Mutating a minibinder against a Bacteroidota histidine kinase

The target was a histidine kinase from Bacteroidota, possibly a single domain of it.

Target sequence: MKYIPTLLADDFAKGYNIKLLNADTYCWDYPLVYNDGAKRMQFVYLGEITERGKEYLYIRSHLADFSDKLNAMQLLREAELCSLSSICLKPYTLSDGTKVEGVYVQSIFPVELALQNKEAFLNVVHEVANRADAVEKKYLGIDK

Starting minibinder sequence: SPTPNEVDIIMRAMNVLRLAIYQLDLDADEDGNPVLTPRAKELIATLMRLQADLLKNGVDITEDMEDFIDRAAENPKVKAFLKRVVRETKRAVQ

All structures and binding effects described here were predicted by computation, and none was measured in an experiment.

The first candidate was D27Y+F68M, and the predicted verdict was essentially unchanged binding. In binder helix 1, D27 had no lasting partner, whereas tyrosine reached target K144, as did binder T37 and R39. In helix 3, methionine covered the same target residues as phenylalanine, M41 and F43. The added contacts brought no evident net benefit, so the starting sequence remained the working design.

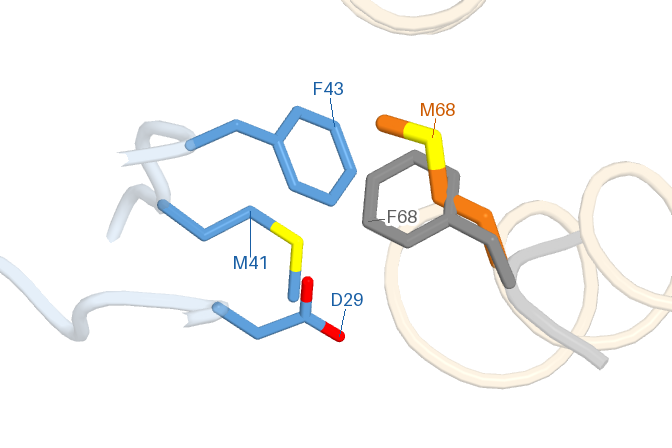
Binder F68M near target D29, M41 and F43, with the old side chain gray, the new one orange and target residues blue. Throughout, dashed lines are the polar contacts of just the one model drawn; the text follows the consensus of the predictions, so the two can differ.

Predicted affinity after M11E stood about level with that of the working design. This helix 1 methionine had rested against target Y45 and Y104. Glutamate kept Y45 and formed a salt bridge with target R60, but left Y104, which also lost its hydrogen bond to binder D8. Gains and losses may have cancelled, and the candidate was set aside.

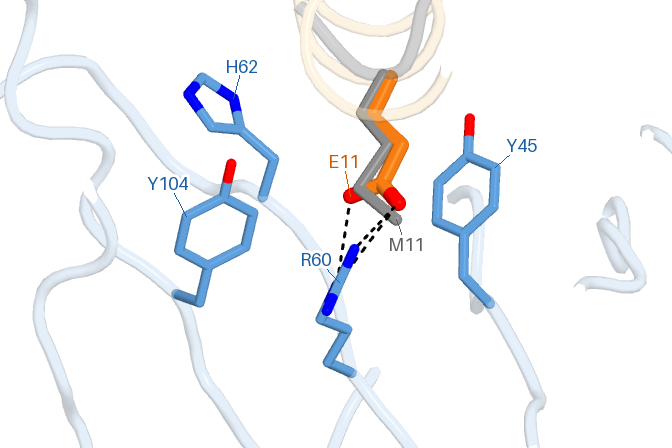
Binder M11E among target Y45, R60, H62 and Y104.

L19E was modelled as a probable improvement on the target. The helix 1 leucine had only grazed target E136, while glutamate formed a salt bridge with target R40. That pairing presumably outweighed the cost of bringing a negative charge near E136. L19E entered the working design.

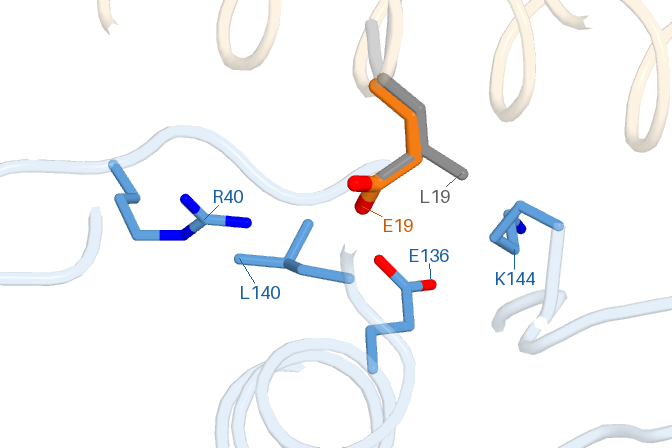
Binder L19E with target R40, E136, L140 and K144.

The computed verdict on M11F was reduced binding. In the working design, methionine touched target Y45, R60 and Y104. Phenylalanine kept Y45 and reached target L21 but gave up the other two, suggesting that a rigid ring followed this surface less well than a flexible chain. Methionine stayed.

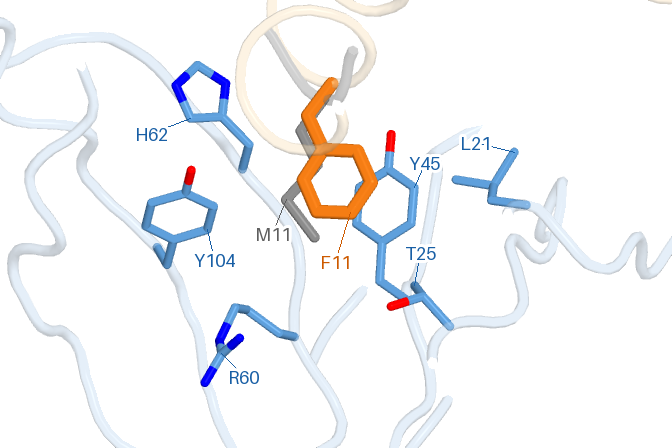
Binder M11F near target L21, Y45, R60 and Y104.

After R18K, predicted affinity stood above that of the working design. Both side chains, projecting from helix 1, formed salt bridges with target D133 and E136 while lying near the positive target R40. Lysine gave up a hydrogen bond to the backbone of target M41 and contact with target F43, and instead hydrogen-bonded to target Q42. Its smaller charged group may have fitted this polar site more comfortably. R18K was carried forward.

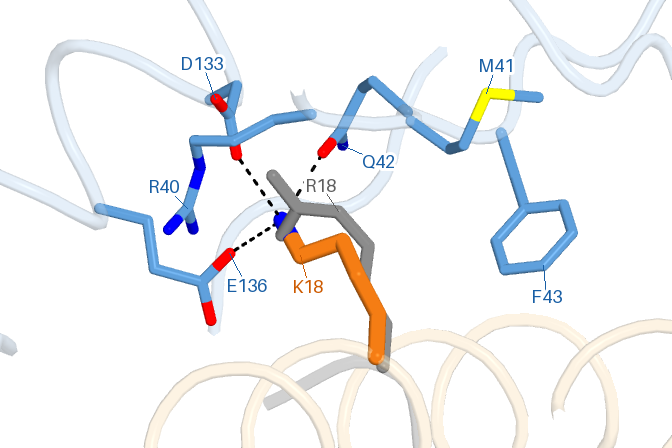
Binder R18K among target R40, M41, Q42, F43, D133 and E136.

Y22F came out of the prediction as a probable wash. Removing the hydroxyl from this helix 1 ring removed its hydrogen bond to the backbone of target M41, and elsewhere binder D67 lost its salt bridge to target K19. The ring still lay against target R40, which may have been its more useful role. Tyrosine was retained.

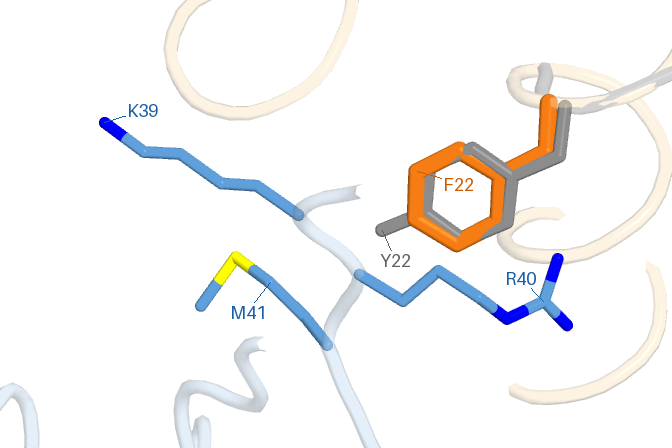
Binder Y22F beside target K39, R40 and M41.

For D64G, the modelled verdict was little change in binding. The helix 3 aspartate had paired with target K19, and glycine made no persistent contact. That salt bridge apparently contributed little, as is common when water competes for the charges. The mutation was not adopted.

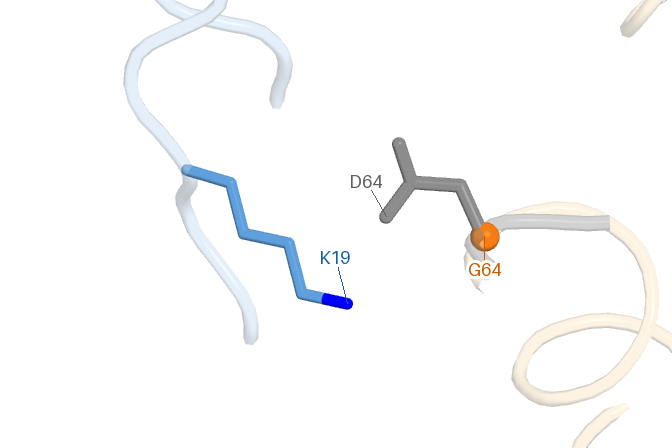
Binder D64G and target K19.

Expected affinity after N15H fell below that of the working design. From helix 1, asparagine hydrogen-bonded to target E136 and the backbone of target L63. Histidine kept both bonds and also pressed against target H62 and E136, so the contacts did not explain the decline. Crowding by the ring was one possibility, and asparagine stayed.

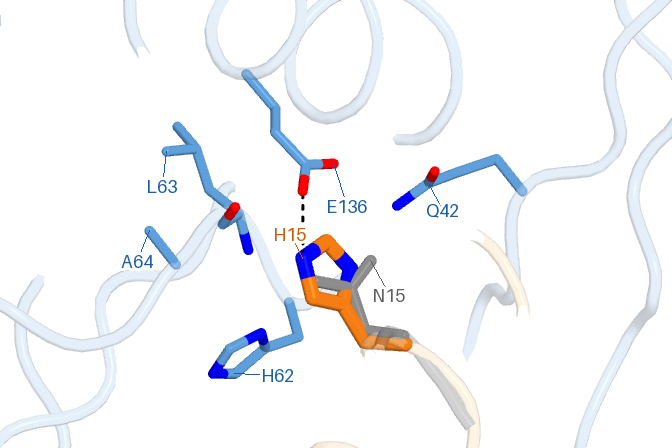
Binder N15H near target H62, L63 and E136.

M11Y+Y22T was predicted to be a large impairment. Tyrosine at binder position 11 kept target Y45 but exchanged target Y104 for H62. Threonine at position 22 hardly reached target R40 and lost the backbone hydrogen bond to target M41. Binder P2 also lost its hydrogen bond to target N22, and binder D64 its bridge to target K19. Either mutation or both could have been responsible, and the pair was dropped.

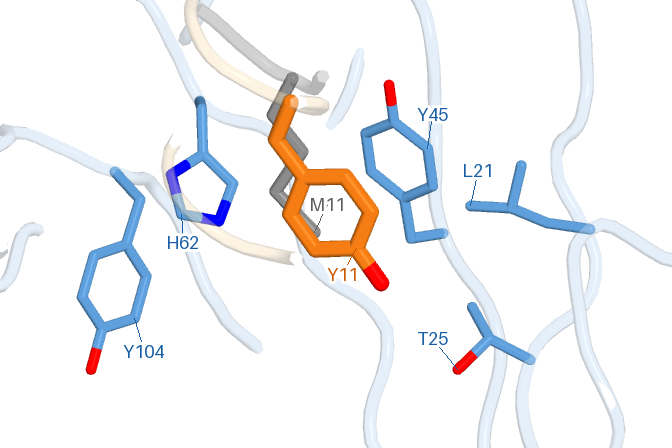
Binder M11Y near target Y45, H62 and Y104.

The predicted verdict on F68V was roughly unchanged binding. The smaller valine in helix 3 still met target F43 but no longer reached target M41, which binder K18 now touched. Together with the earlier methionine, this suggested that position 68 tolerated hydrophobic side chains of several sizes. Phenylalanine remained.

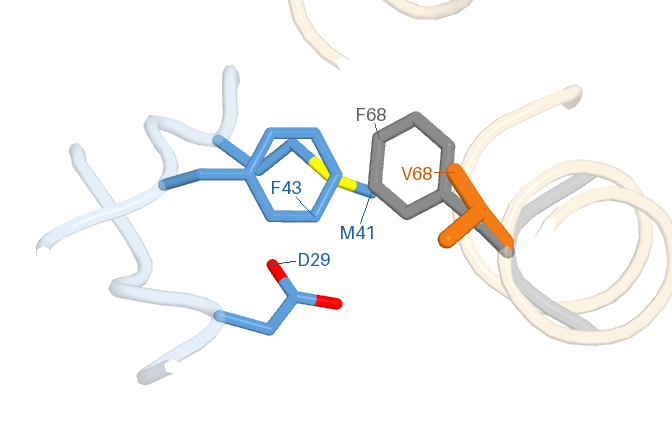
Binder F68V with target D29, M41 and F43.

Computed affinity after E19N stood below that of the working design. Asparagine removed the repulsion from target D133 and E136, hydrogen-bonded to E136 and touched target I142, but it lost the salt bridge to target R40. Since leucine had also fared worse than glutamate, a negative charge seemed useful here, and E19 was kept.

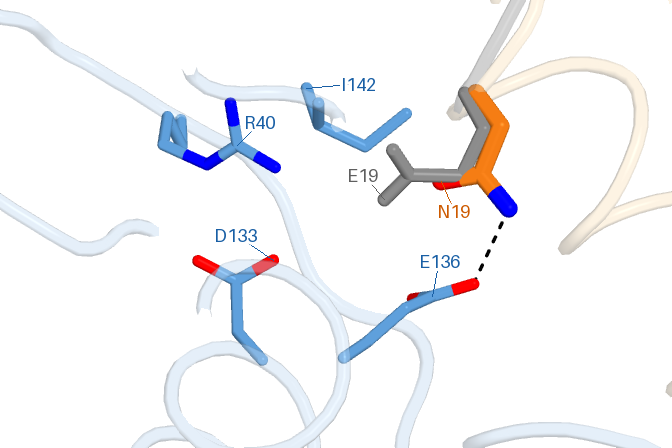
Binder E19N among target R40, D133, E136 and I142.

P2N+D67E was modelled as a probable impairment. Proline in the binder's N-terminal loop had nestled against target N22 and made a backbone hydrogen bond to it, whereas asparagine found no stable partner. In helix 3, glutamate preserved the bridge from position 67 to target K19. The loop was therefore the likelier cause, although neither mutation was tested alone. Both were discarded.

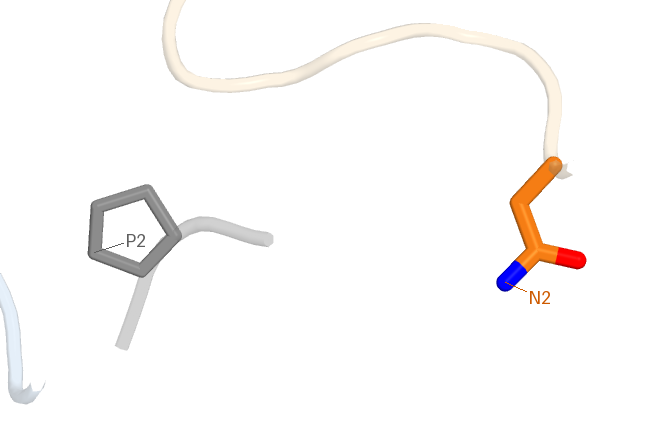
Binder P2N, with the old binder laid onto the new pose and no target residue close enough to draw.

The verdict computed for D64S was about the same binding. Like glycine, serine gave up the salt bridge to target K19 and put nothing in its place, again suggesting that this helix 3 contact was dispensable. The working design kept aspartate.

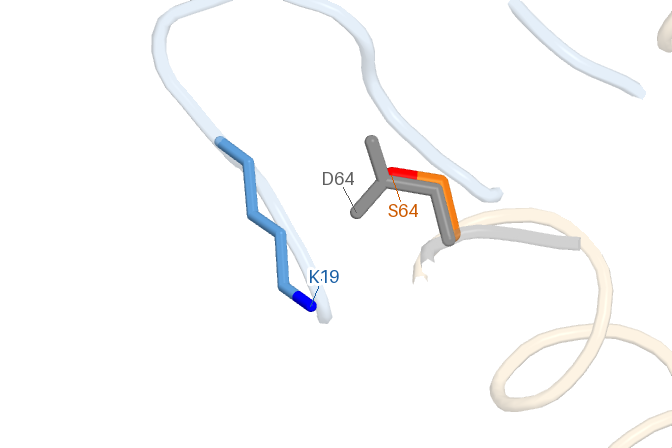
Binder D64S and target K19.

With R39A, predicted affinity stayed about level with that of the working design. This helix 2 arginine had hydrogen-bonded to the backbone of target L140 while sitting near the like charge of target K69. Alanine merely brushed target I142. Losing a bond and a repulsion together may have balanced out, and arginine was left in place.

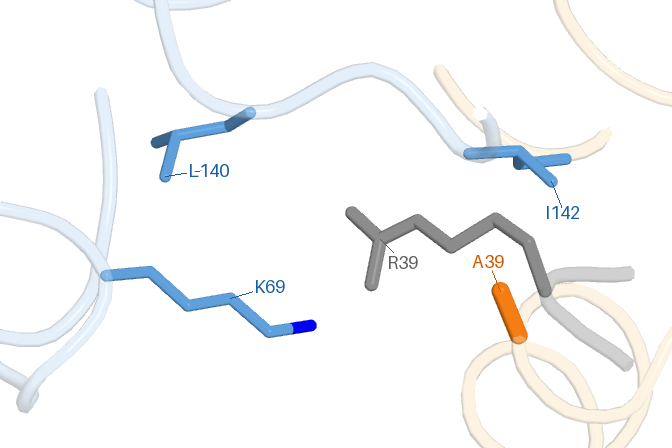
Binder R39A near target K69, L140 and I142.

D8P+M11E emerged from the prediction as a probable improvement. Proline, early in helix 1, stayed against target Y92 but lacked aspartate's salt bridge to target K90 and hydrogen bond to target Y104. Glutamate again left Y104, kept target Y45 and paired with target R60. Elsewhere, binder P2 gained contact with target L21 and binder N15 with target L63, while binder N5 lost its hydrogen bond to the backbone of target T93.

M11E alone had been neutral in an earlier background, so proline may have adjusted the helix in a way that suited glutamate. D8P was never tested alone, however, and the credit belonged to the pair. Both joined the working design.

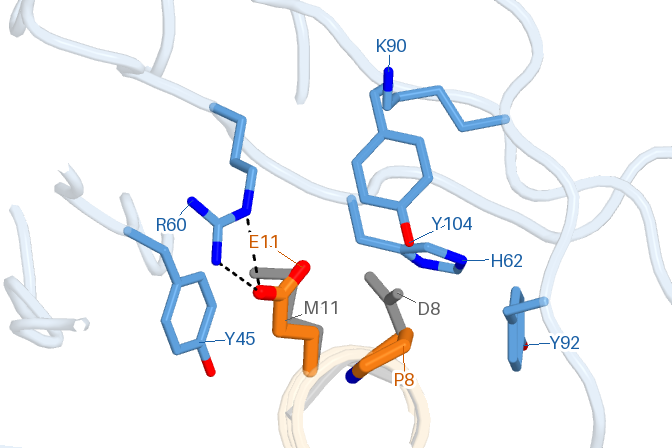
Binder D8P+M11E with target Y45, R60, K90, Y92 and Y104.

The modelled verdict on E11R was reduced binding. Arginine lay against target Y45 and Y104 and hydrogen-bonded to the latter, but it replaced the salt bridge to target R60 with a meeting of positive charges. Binder N15 also lost its packing against target L63. The charge reversal probably outweighed the new contacts, and glutamate stayed.

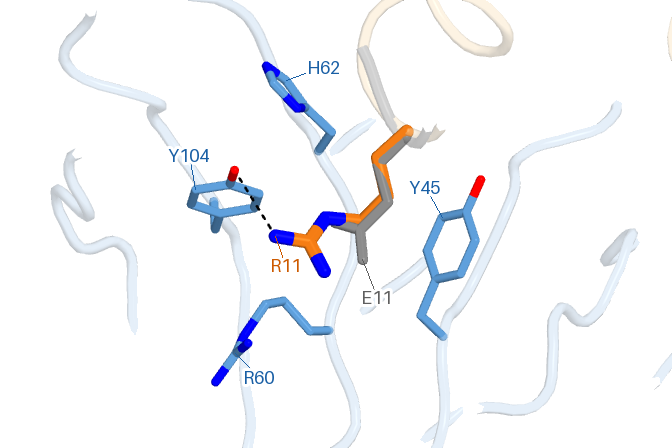
Binder E11R among target Y45, R60, H62 and Y104.

Affinity after P8E+E11M was predicted to stand below that of the working design. Glutamate at position 8 bridged to target R60 and K90 and hydrogen-bonded to target Y104, while methionine touched target Y45, R60, H62 and Y104. The bridge from position 11 disappeared, along with the recently gained packing at target L21 and L63 and a hydrogen bond from binder N57 to target S95. The result suggested that how the helix sat mattered more than extra local contacts. P8 and E11 were retained.

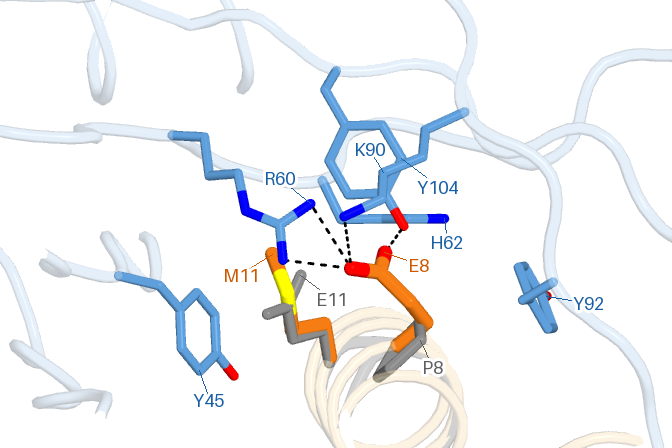
Binder P8E+E11M with target Y45, R60, K90, Y92 and Y104.

R71Y was computed to be a probable impairment. The helix 3 arginine had formed a salt bridge with target D29 despite the nearby positive target K19. Tyrosine leaned on target M41 instead, and binder R12 and D53 gained backbone hydrogen bonds to target H62 and S95, respectively. These apparently failed to replace the charge pair, so arginine stayed.

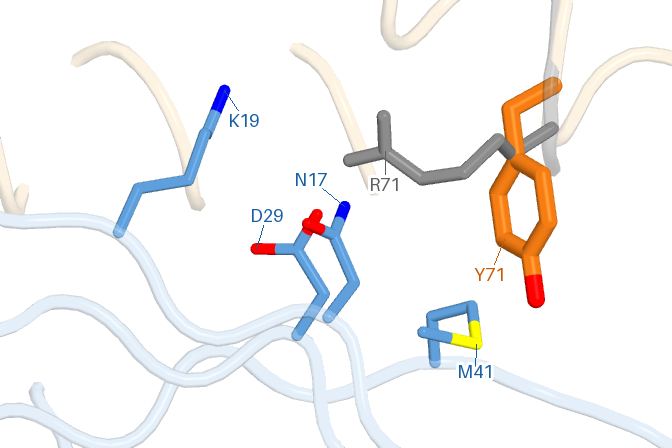
Binder R71Y near target N17, K19, D29 and M41.

The best design overall carried D8P+M11E+R18K+L19E. It was predicted to bind far better than the starting design, and its interface was modelled with confidence.

Final sequence: SPTPNEVPIIERAMNVLKEAIYQLDLDADEDGNPVLTPRAKELIATLMRLQADLLKNGVDITEDMEDFIDRAAENPKVKAFLKRVVRETKRAVQ

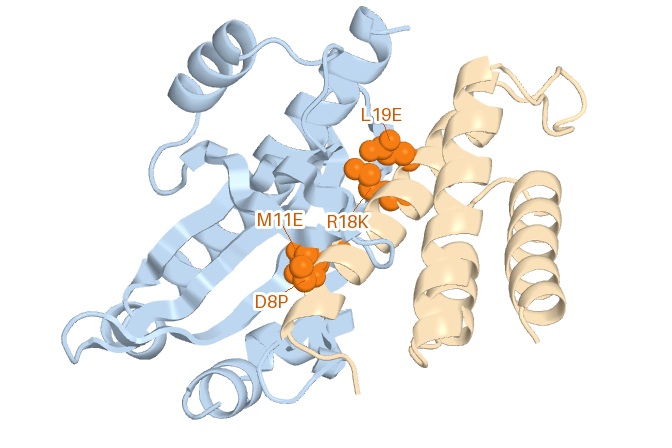
The final complex, with the target pale blue, the binder pale orange and side chains that differ from the start as orange spheres.

The predictions favored an interface carried mainly by binder helix 1. Proline at 8 against target Y92 worked together with glutamate at 11 facing target R60. Asparagine suited position 15, beside target L63 and E136, and lysine suited 18, facing target D133 and E136. Glutamate was preferred at 19, although its bridge to target R40 was absent from the final model, leaving the reason uncertain. Either tyrosine or phenylalanine served at 22. Binder R12 paired with target D65 and binder M14 covered target F43, but neither was varied.

Outside that helix, the predictions favored arginine at binder position 71 for target D29 and probably proline at 2 for target N22. Position 68 accepted each hydrophobic residue tried, and 39 and 64 tolerated small replacements. The binder changes to avoid were an aromatic ring or a positive charge at 11, histidine at 15, the neutral residues tried at 19, tyrosine at 71, and above all M11Y combined with Y22T.